# Reading an antibody interface, one trial at a time

The target is a putative tRNA (cytidine(34)-2'-O)-methyltransferase from Elusimicrobiota, or possibly one domain of it. The binder is an antibody Fv, and its heavy and light chain residues carry the prefixes H: and L:. Structures and binding outcomes alike are computed from predicted interfaces; nothing here has been measured.

Target sequence: MNIVLINPEIPFNTGNIGRSCVATGTKLHLVGKLGFKIEDKEIRRSGLDYWVNLDYKTYKDFDGFLSSVENKESMFFFSTKGKKSFWDIKYPPDSYLIFGSESCGFPKEIYETYKEKLFTIPMTGPVRSLNLSTSAGVVLFEALRQQR

Starting design: VH: DVQLQESGPSLVKPSQTLSLTCSVTGDSVTSSYWSWIRKFPGNRLEYMGFVYSDGITYYNPSLKSRISITRDTSKNQYYLDLNSVTTEDTATYYCANLLGTYWGQGTLVTVSA VL: DIVLTQSPATLSVTPGNSVSLSCRASQSIGAALHWYQQKSHESPRLLIKYADELESGIPSRFSGSGSGTDFTLSINSVETEDFGMYFCQQFLTENMTFGGGTKLEIK

A model of the two together, with the target as the first chain:
Amino acid sequence: MNIVLINPEIPFNTGNIGRSCVATGTKLHLVGKLGFKIEDKEIRRSGLDYWVNLDYKTYKDFDGFLSSVENKESMFFFSTKGKKSFWDIKYPPDSYLIFGSESCGFPKEIYETYKEKLFTIPMTGPVRSLNLSTSAGVVLFEALRQQR
Amino acid sequence: DVQLQESGPSLVKPSQTLSLTCSVTGDSVTSSYWSWIRKFPGNRLEYMGFVYSDGITYYNPSLKSRISITRDTSKNQYYLDLNSVTTEDTATYYCANLLGTYWGQGTLVTVSA
Amino acid sequence: DIVLTQSPATLSVTPGNSVSLSCRASQSIGAALHWYQQKSHESPRLLIKYADELESGIPSRFSGSGSGTDFTLSINSVETEDFGMYFCQQFLTENMTFGGGTKLEIK
Repeated sequence: MNIVLINPEIPFNTGNIGRSCVATGTKLHLVGKLGFKIEDKEIRRSGLDYWVNLDYKTYKDFDGFLSSVENKESMFFFSTKGKKSFWDIKYPPDSYLIFGSESCGFPKEIYETYKEKLFTIPMTGPVRSLNLSTSAGVVLFEALRQQR
Repeated sequence: DVQLQESGPSLVKPSQTLSLTCSVTGDSVTSSYWSWIRKFPGNRLEYMGFVYSDGITYYNPSLKSRISITRDTSKNQYYLDLNSVTTEDTATYYCANLLGTYWGQGTLVTVSA
Repeated sequence: DIVLTQSPATLSVTPGNSVSLSCRASQSIGAALHWYQQKSHESPRLLIKYADELESGIPSRFSGSGSGTDFTLSINSVETEDFGMYFCQQFLTENMTFGGGTKLEIK
């Protein structure tokens, strides 16, 4: 299973997602201009040794990431602008769970190019969005449930 | 275009609760992290905490027992409550987004008997 | 808490000269640092994000550098409008902190 963060802005959200990735054996992909760096010192700050086991890769831009994906049908994009429920996804092995930035979501061209692969987390309560680390965790564990 | 505006009392008595409102226009409090920061006399800035649209909060440990940050998505507002204030809480209070790109004008709150 | 130490506390400069302001973190924060300007009776204004990225609308005479623990804000050819307070802020963790500030004043 793969988590992809496009233009992540807030270091502690990325750190929390990284912890979920270590706990589940998930590969983390960091795409775009990163104003922060994941360093060993950040891992030691969490006090958790399995941060040293984080399998991650950085990419200059989305095209660089896209060139590394063998099966592009395994990509799923998550956004509050999605009209399809994430509950309806059937995840192939080694799916790519793709999330945008905290403030802007995805670049316009991603919304346009991948509109048929755009999914939302349905919310029945008074909340209109979840923070990035919560969204990634919810989607990741549903995908893993299907792979059991 | 995002704008933030603080409102509330300019004078609060010791032991009372300081309550401030931030009104947000041009963005929704349900779509971002919204912060409170204060500036003491002598130009020291303190990050007080934030609320995210899903209700997750963070509070500065030095304030954790006294502070509450809440939001009302229907009014596009978020709030600061600081309990049991003392004269040491006299400061200019700012609302801002977490990334620091938008700031309110600031409101001076004096804690005095 | 991650302590940010700014130096000097006050910097006097003649307009037209260049200056550098220091911010030092008590532990590595990567590039998770912002620089703000605050003039008298104004709100803080974001100048530099992520240690070295110039915020939109900020004059190109401002630049930032550094990562880890040592950070520098540089102002090339200081203008009279640049006088005021300068603060660094770390945002590596939810427990965000500010530096004590550097006052930039006319010589």

Numbering runs sequentially along each chain, not by an antibody scheme.

The starting design sits with both chains on the target. In the heavy chain, H:Y33 lies against the target's I10 and E102 and hydrogen-bonds to its N13, H:F50 rests on F12, and H:Y52 and H:D54 meet the loop around L130 and N131. In the light chain, L:Y50 hydrogen-bonds to the backbone of the target's E9, and L:F91 covers P11. Each trial below changes the running best, which at first is this design.

## Trial 1: L:A32Y/L:F91I/L:T93V

L:A32, in CDR-L1, only grazes the target's P11 and G35. In CDR-L3, L:F91 lies on P11 and L:T93 lightly meets F12.

For the L:A32Y/L:F91I/L:T93V variant, the predicted binding affinity improves, and all three edits are carried forward. L:Y32 now covers the target's P11, L34, I38 and I43, while L:I91 and L:V93 make only slight contact. The new aromatic surface on a greasy patch probably matters, though the trial cannot separate the edits.

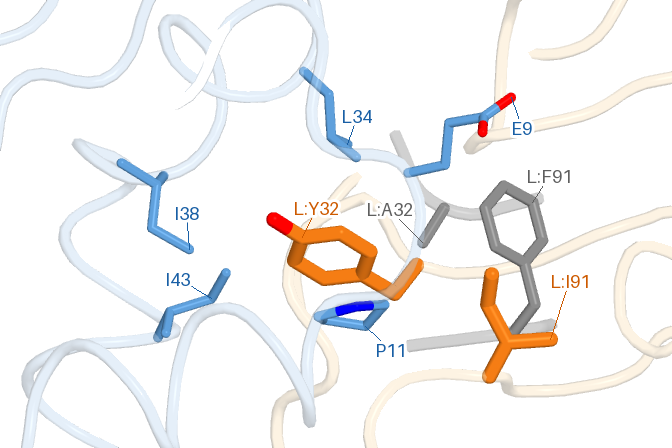
Old side chains (gray) and new ones (orange) for L:A32Y and L:F91I, beside the target's P11, L34, I38 and I43 (blue). These views use one predicted model apiece and draw its polar contacts as dashes; the description keeps to bonds found in a majority of the models.

## Trial 2: L:D52W/L:E53M/L:E94M

Two acids in CDR-L2 face target lysines: L:D52 forms a salt bridge with K37, and L:E53 forms one with K33. L:E94, in CDR-L3, lies against F12.

Were the binder to take on L:D52W/L:E53M/L:E94M, the predicted result would be a large loss of binding, so the running best stays. The model finds no reliable placement for the variant, leaving no new contacts to read. A likely reason is that tryptophan and methionine cannot pair with the lysines' positive charge.

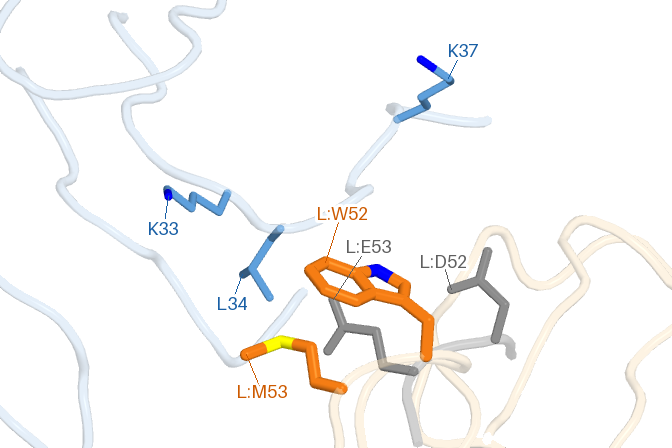
L:D52W and L:E53M near the target's K33, L34 and K37.

## Trial 3: H:Y52S/H:L99H/L:S28M

H:Y52, in CDR-H2, hydrogen-bonds to the target's S129 and lies over L130 and N131. H:L99, in CDR-H3, rests on E9. L:S28, in CDR-L1, hydrogen-bonds to the backbone of E42.

On this prediction, H:Y52S/H:L99H/L:S28M would make binding far weaker, and the running best is kept. Again the predicted pose is too uncertain to interpret. Serine is much smaller than tyrosine and methionine cannot replace serine's hydrogen bond, so lost contacts on both chains may contribute.

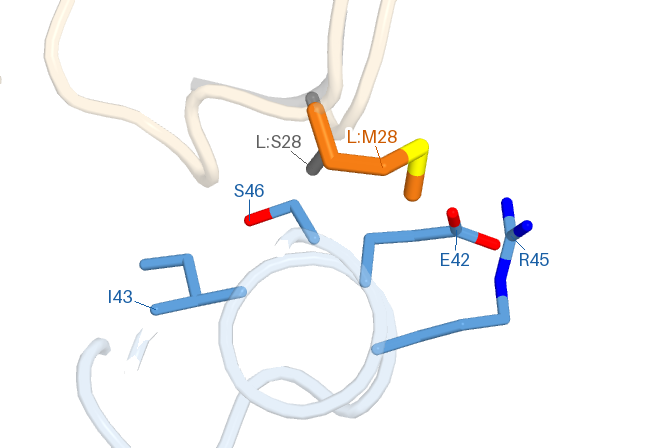
L:S28M laid onto the earlier design's pose, near the target's E42, I43, R45 and S46.

## Trial 4: H:Y33R/H:Y52I/H:L99F

H:Y33, in CDR-H1, touches the target's I10 and E102 and hydrogen-bonds to N13 and N131. H:Y52 still meets S129, L130 and N131, and H:L99 still rests on E9.

When H:Y33R/H:Y52I/H:L99F is introduced into the running best, predicted binding to the target is greatly weakened; none of it is kept. No dependable pose emerges. Arginine could suit the acid E102, but both tyrosines lose their combination of aromatic ring and hydroxyl, which is a plausible cause.

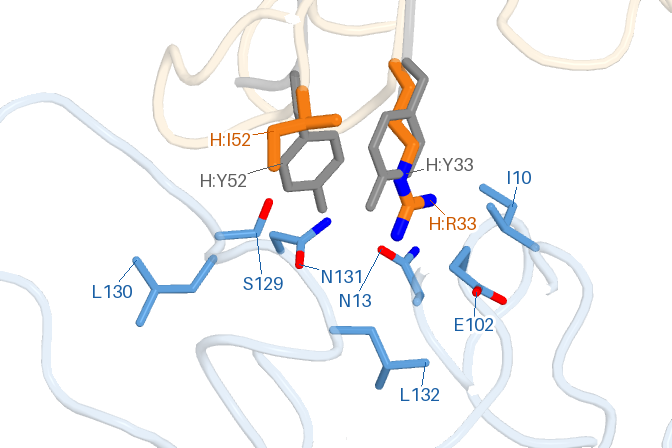
H:Y33R and H:Y52I laid onto the earlier design's pose, near the target's I10, N13, E102, S129 and N131.

## Trial 5: L:Y32V/L:E53D/L:V93T

L:Y32 covers P11, L34, I38 and I43; L:E53 pairs with K33; L:V93 just reaches F12.

Binding was evaluated computationally for L:Y32V/L:E53D/L:V93T, which is predicted to hurt binding badly. The running best stands. L:V32 keeps P11 and picks up F36 but gives up L34, I38 and I43. L:D53 only skims K33, and L:T93 contacts F12 as slightly as before. Valine's smaller surface and the shorter acid's lost salt bridge are both possible causes.

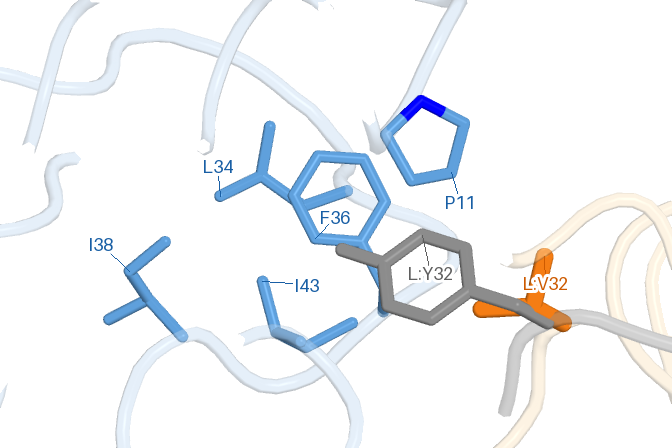
L:Y32V near the target's P11, L34, F36, I38 and I43.

## Trial 6: H:Y52M/L:Y32N/L:Y50H

This trial changes three tyrosines. H:Y52 and L:Y32 hold the contacts already described. L:Y50, in CDR-L2, hydrogen-bonds to the backbone of the target's E9 and lies against L34 and K37.

For the H:Y52M/L:Y32N/L:Y50H variant, the predicted binding affinity declines, and the running best remains. H:M52 keeps only N131, L:N32 only P11, and L:H50 shifts to G35 and F36. Polar asparagine is probably a poor match for the patch that L:Y32 covered, but the three changes cannot be untangled.

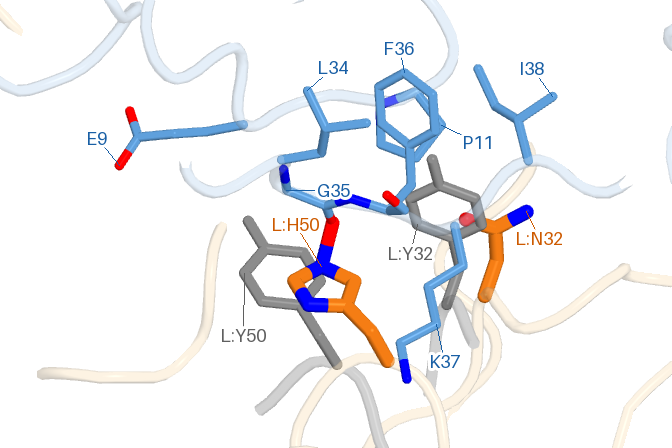
L:Y50H and L:Y32N near the target's E9, P11, L34, G35, F36 and K37.

## Trial 7: H:T30S/H:Y33D/L:Y32A

H:T30, in CDR-H1, touches the target's R128, and its backbone hydrogen-bonds to S129. H:Y33 and L:Y32 are as before.

Were the binder to take on H:T30S/H:Y33D/L:Y32A, the expected result would be a loss of binding, so nothing is carried forward. H:S30 keeps the backbone hydrogen bond but not R128. H:D33 merely grazes I10, and L:A32 has only faint contact with P11 and G35. Losing two aromatic side chains likely costs contact on both chains.

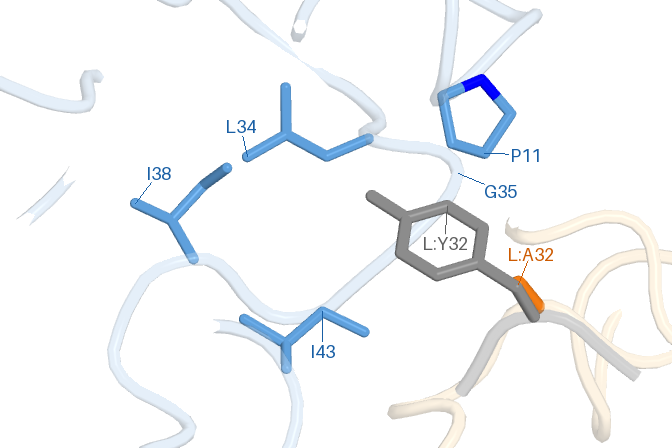
L:Y32A near the target's P11, L34, G35, I38 and I43.

## Trial 8: H:Y33D/L:V93T/L:M96P

H:Y33 again holds I10, E102, N13 and N131. L:V93 and L:M96, both in CDR-L3, touch F12 only lightly.

On this prediction, H:Y33D/L:V93T/L:M96P would make binding far weaker, and the running best is unchanged. The variant's pose cannot be trusted in detail. Aspartate has no aromatic surface and brings a negative charge near the target's E102, which may explain part of the loss.

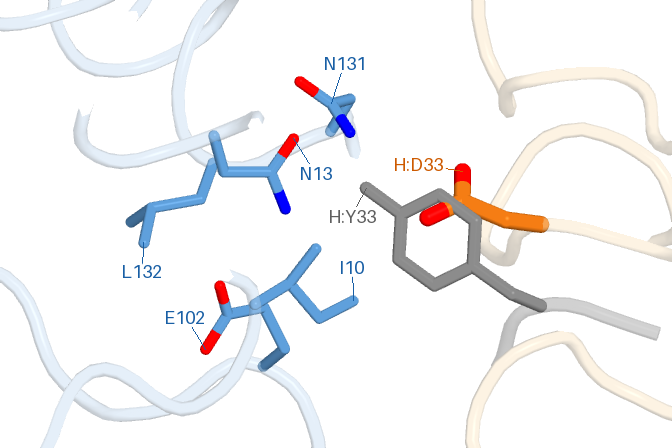
H:Y33D near the target's I10, N13, E102 and N131.

## Trial 9: H:Y33S/H:L98Y/L:E94L

H:Y33 keeps its four partners, H:L98 in CDR-H3 rests on I10, and L:E94 lies against F12.

When H:Y33S/H:L98Y/L:E94L is introduced into the running best, predicted binding to the target is weakened severely. The running best stays, and the model offers no settled interface for the variant. Serine keeps a hydroxyl but loses the ring, so reduced contact at position 33 is one candidate cause.

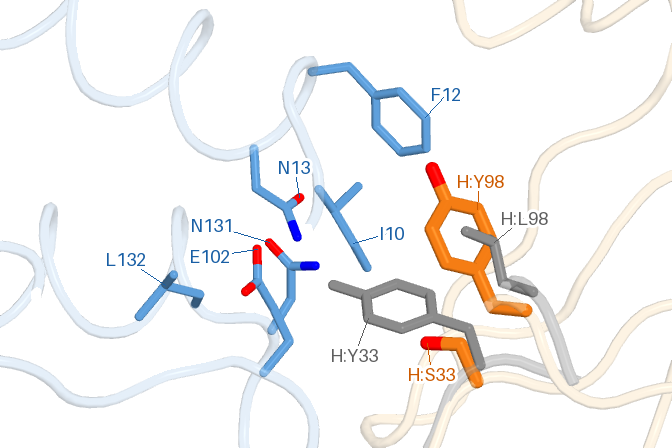
H:Y33S and H:L98Y laid onto the earlier design's pose, near the target's I10, F12, N13, E102 and N131.

## Trial 10: L:G30L/L:A31L/L:L92W

In CDR-L1, L:G30 has slight contact with the target's D40 and I43, and L:A31 lies on K37. In CDR-L3, L:L92 grazes P11 and F12.

Binding was evaluated computationally for L:G30L/L:A31L/L:L92W, which is predicted to help binding. All three edits join the running best. L:L30 now meets E42 and I43, L:L31 reaches L34, K37 and I38, and L:W92 covers P11 and L48. Larger hydrophobic side chains probably suit this surface, although no single edit can claim the gain.

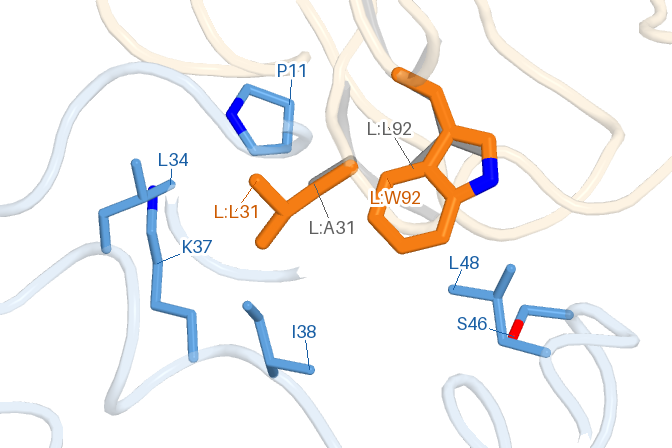
L:A31L and L:L92W near the target's P11, L34, K37, I38 and L48.

## Trial 11: H:D54N/H:I56L/L:I91P

In CDR-H2, H:D54 touches L130 and hydrogen-bonds to the backbone of N131, while H:I56 lightly meets N131 and T134. L:I91, in CDR-L3, now rests on P11.

For the H:D54N/H:I56L/L:I91P variant, the predicted binding affinity declines sharply, and the running best is retained. Without a credible pose, the contacts do not explain why. The heavy chain edits are modest in size; proline's rigidity could disturb the light chain loop, but that is only a possibility.

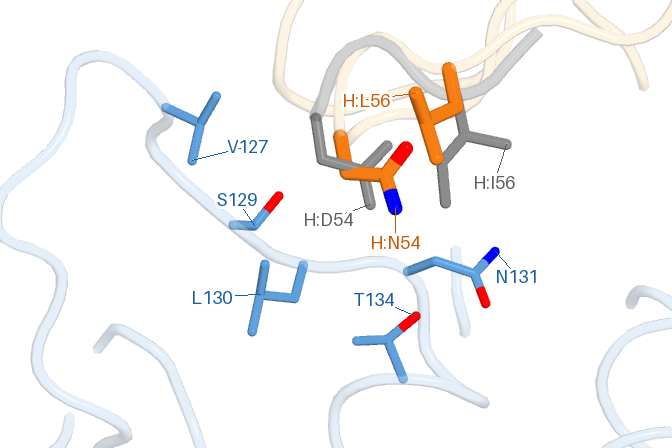
H:D54N and H:I56L laid onto the earlier design's pose, near the target's V127, L130, N131 and T134.

## Trial 12: H:Y52F/L:L30G/L:Y32V

H:Y52 lies against L130 and N131, L:L30 against E42 and I43, and L:Y32 against P11, L34 and I38.

Were the binder to take on H:Y52F/L:L30G/L:Y32V, the predicted result would be a large loss of binding. The running best holds its place, and the variant's interface is left unresolved. Phenylalanine keeps the ring at position 52, so the smaller light chain residues are a likelier, though unproven, source of trouble.

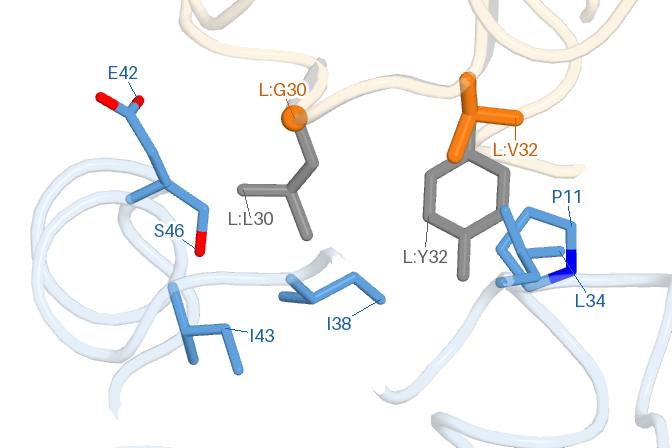
L:L30G and L:Y32V laid onto the earlier design's pose, near the target's P11, L34, I38, E42 and I43.

## Trial 13: L:L30G/L:W92L/L:V93T

L:L30 touches E42 and I43, L:W92 covers P11 and L48, and L:V93 brushes F12.

On this prediction, L:L30G/L:W92L/L:V93T would make binding far weaker, so the running best persists. L:G30 has no lasting target contact, L:L92 only skims P11 and F12, and L:T93 changes little. Less hydrophobic surface at positions 30 and 92 is the probable reason.

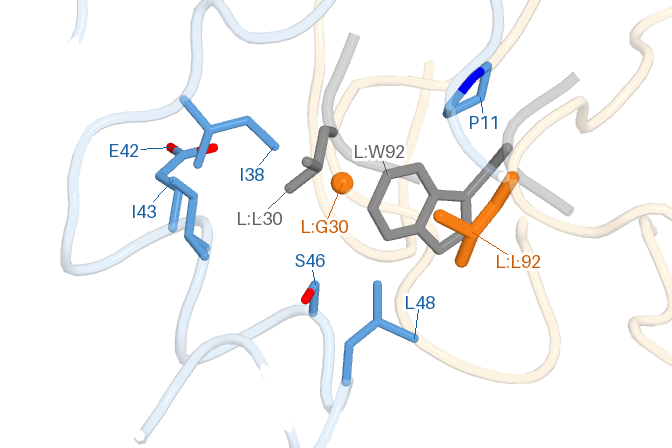
L:L30G and L:W92L near the target's P11, E42, I43 and L48.

## Trial 14: H:S28E/L:L30D/L:Y50A

H:S28, in CDR-H1, has no steady target contact. L:L30 meets E42 and I43, and L:Y50 hydrogen-bonds to the backbone of E9 and rests on L34.

When H:S28E/L:L30D/L:Y50A is introduced into the running best, predicted binding to the target is drastically weakened, and the edits are dropped. The model cannot place the variant firmly. Aspartate would put a negative charge near the acid E42, and alanine cannot make tyrosine's side-chain hydrogen bond; either could hurt.

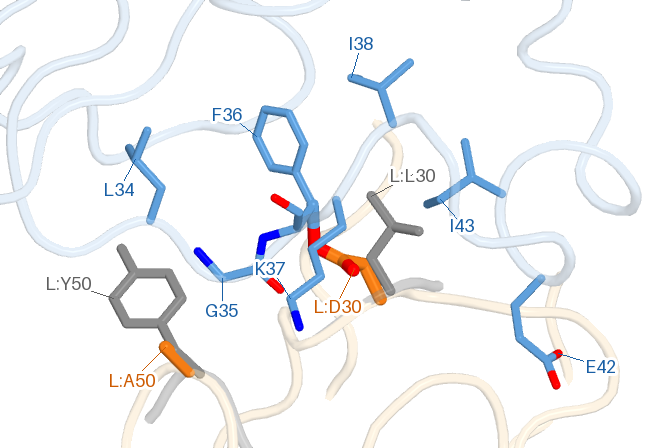
L:L30D and L:Y50A near the target's L34, K37, E42 and I43.

## Trial 15: H:Y33D/L:L30G/L:Y32V

H:Y33 still holds I10, E102, N13 and N131. L:L30 and L:Y32 still cover their parts of the greasy patch.

Binding was evaluated computationally for H:Y33D/L:L30G/L:Y32V, which is predicted to hurt binding greatly. The running best remains, and no firm pose shows the new contacts. All three edits remove hydrophobic surface, a likely shared cause.

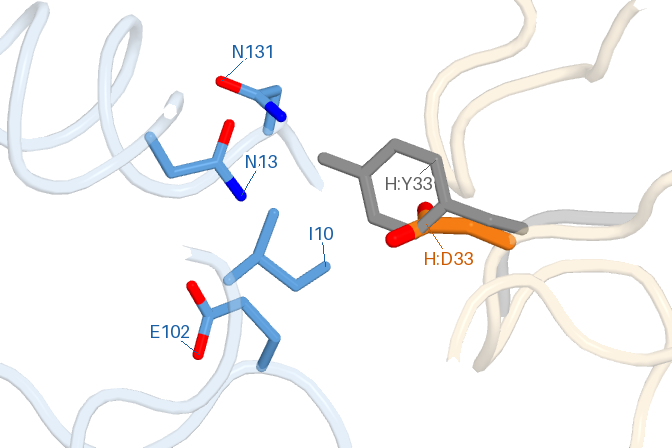
H:Y33D near the target's I10, N13, E102 and N131.

## Trial 16: H:S53V/H:Y58F/L:E55M

H:S53, in CDR-H2, hydrogen-bonds to the target's S129. H:Y58, also in CDR-H2, and L:E55, in CDR-L2, have no steady target contact.

For the H:S53V/H:Y58F/L:E55M variant, the predicted binding affinity improves, and the edits are carried forward. H:V53 trades S129 for contact with N131, and the other two still touch nothing steadily. L:E53 gains a salt bridge with K37, while H:D54 loses L130 and N131. These mixed changes do not clearly explain the gain.

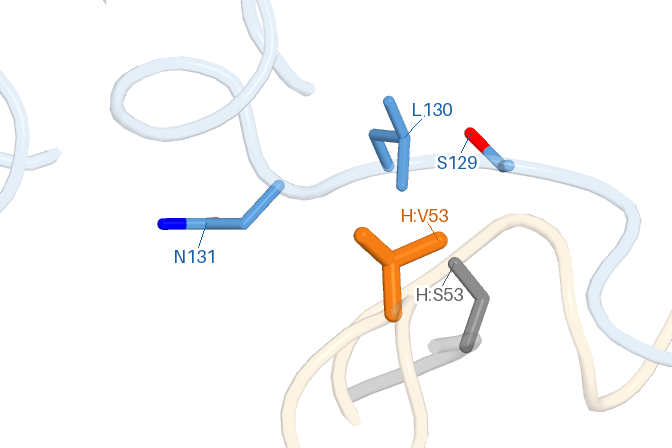
H:S53V near the target's S129, L130 and N131.

## The overall best design

The design from trial 16 is the overall best, and it is predicted to bind far better than the starting design. It combines the edits of trials 1, 10 and 16.

Final design: VH: DVQLQESGPSLVKPSQTLSLTCSVTGDSVTSSYWSWIRKFPGNRLEYMGFVYVDGITFYNPSLKSRISITRDTSKNQYYLDLNSVTTEDTATYYCANLLGTYWGQGTLVTVSA VL: DIVLTQSPATLSVTPGNSVSLSCRASQSILLYLHWYQQKSHESPRLLIKYADELMSGIPSRFSGSGSGTDFTLSINSVETEDFGMYFCQQIWVENMTFGGGTKLEIK

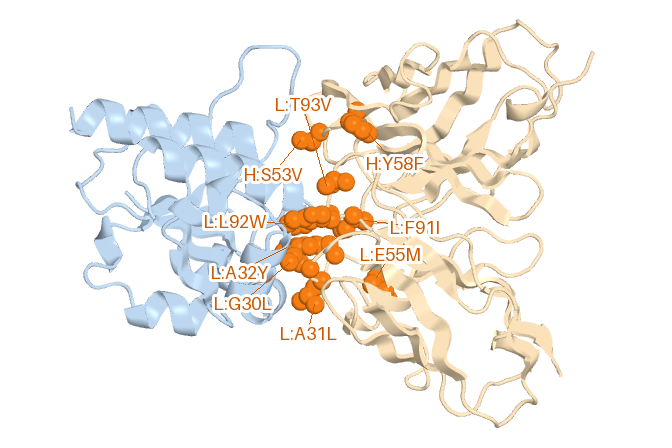
The whole final complex, with the target in pale blue, the binder in pale orange, and the side chains that differ from the start as orange spheres.

## What this target wants from a binder

The predictions favor a broad hydrophobic light chain surface over the target's P11, L34, I38, I43 and L48. Tyrosine at L:32, leucines at L:30 and L:31, and tryptophan at L:92 supply it. Valine, asparagine or alanine at L:32, and glycine or aspartate at L:30, appear only in losing combinations.

On the heavy chain, tyrosine at H:33 is the choice to keep: it joins contact with I10 and E102 to hydrogen bonds with N13 and N131. Arginine, aspartate and serine there all come with losses. Tyrosine also looks best at H:52, where serine, isoleucine, methionine and phenylalanine all fare worse in company with other edits. H:F50, which no trial changes, rests on F12.

Near the target's K33 and K37, the predictions favor acids at L:52 and L:53, and L:Y50 is worth keeping for its hydrogen bond to the E9 backbone. Avoid stripping these charges, shrinking the aromatic residues, or putting proline in CDR-L3, which appears twice and loses both times. Since every trial joins three edits, these are patterns rather than proofs, and testing single edits would be the natural way to separate them.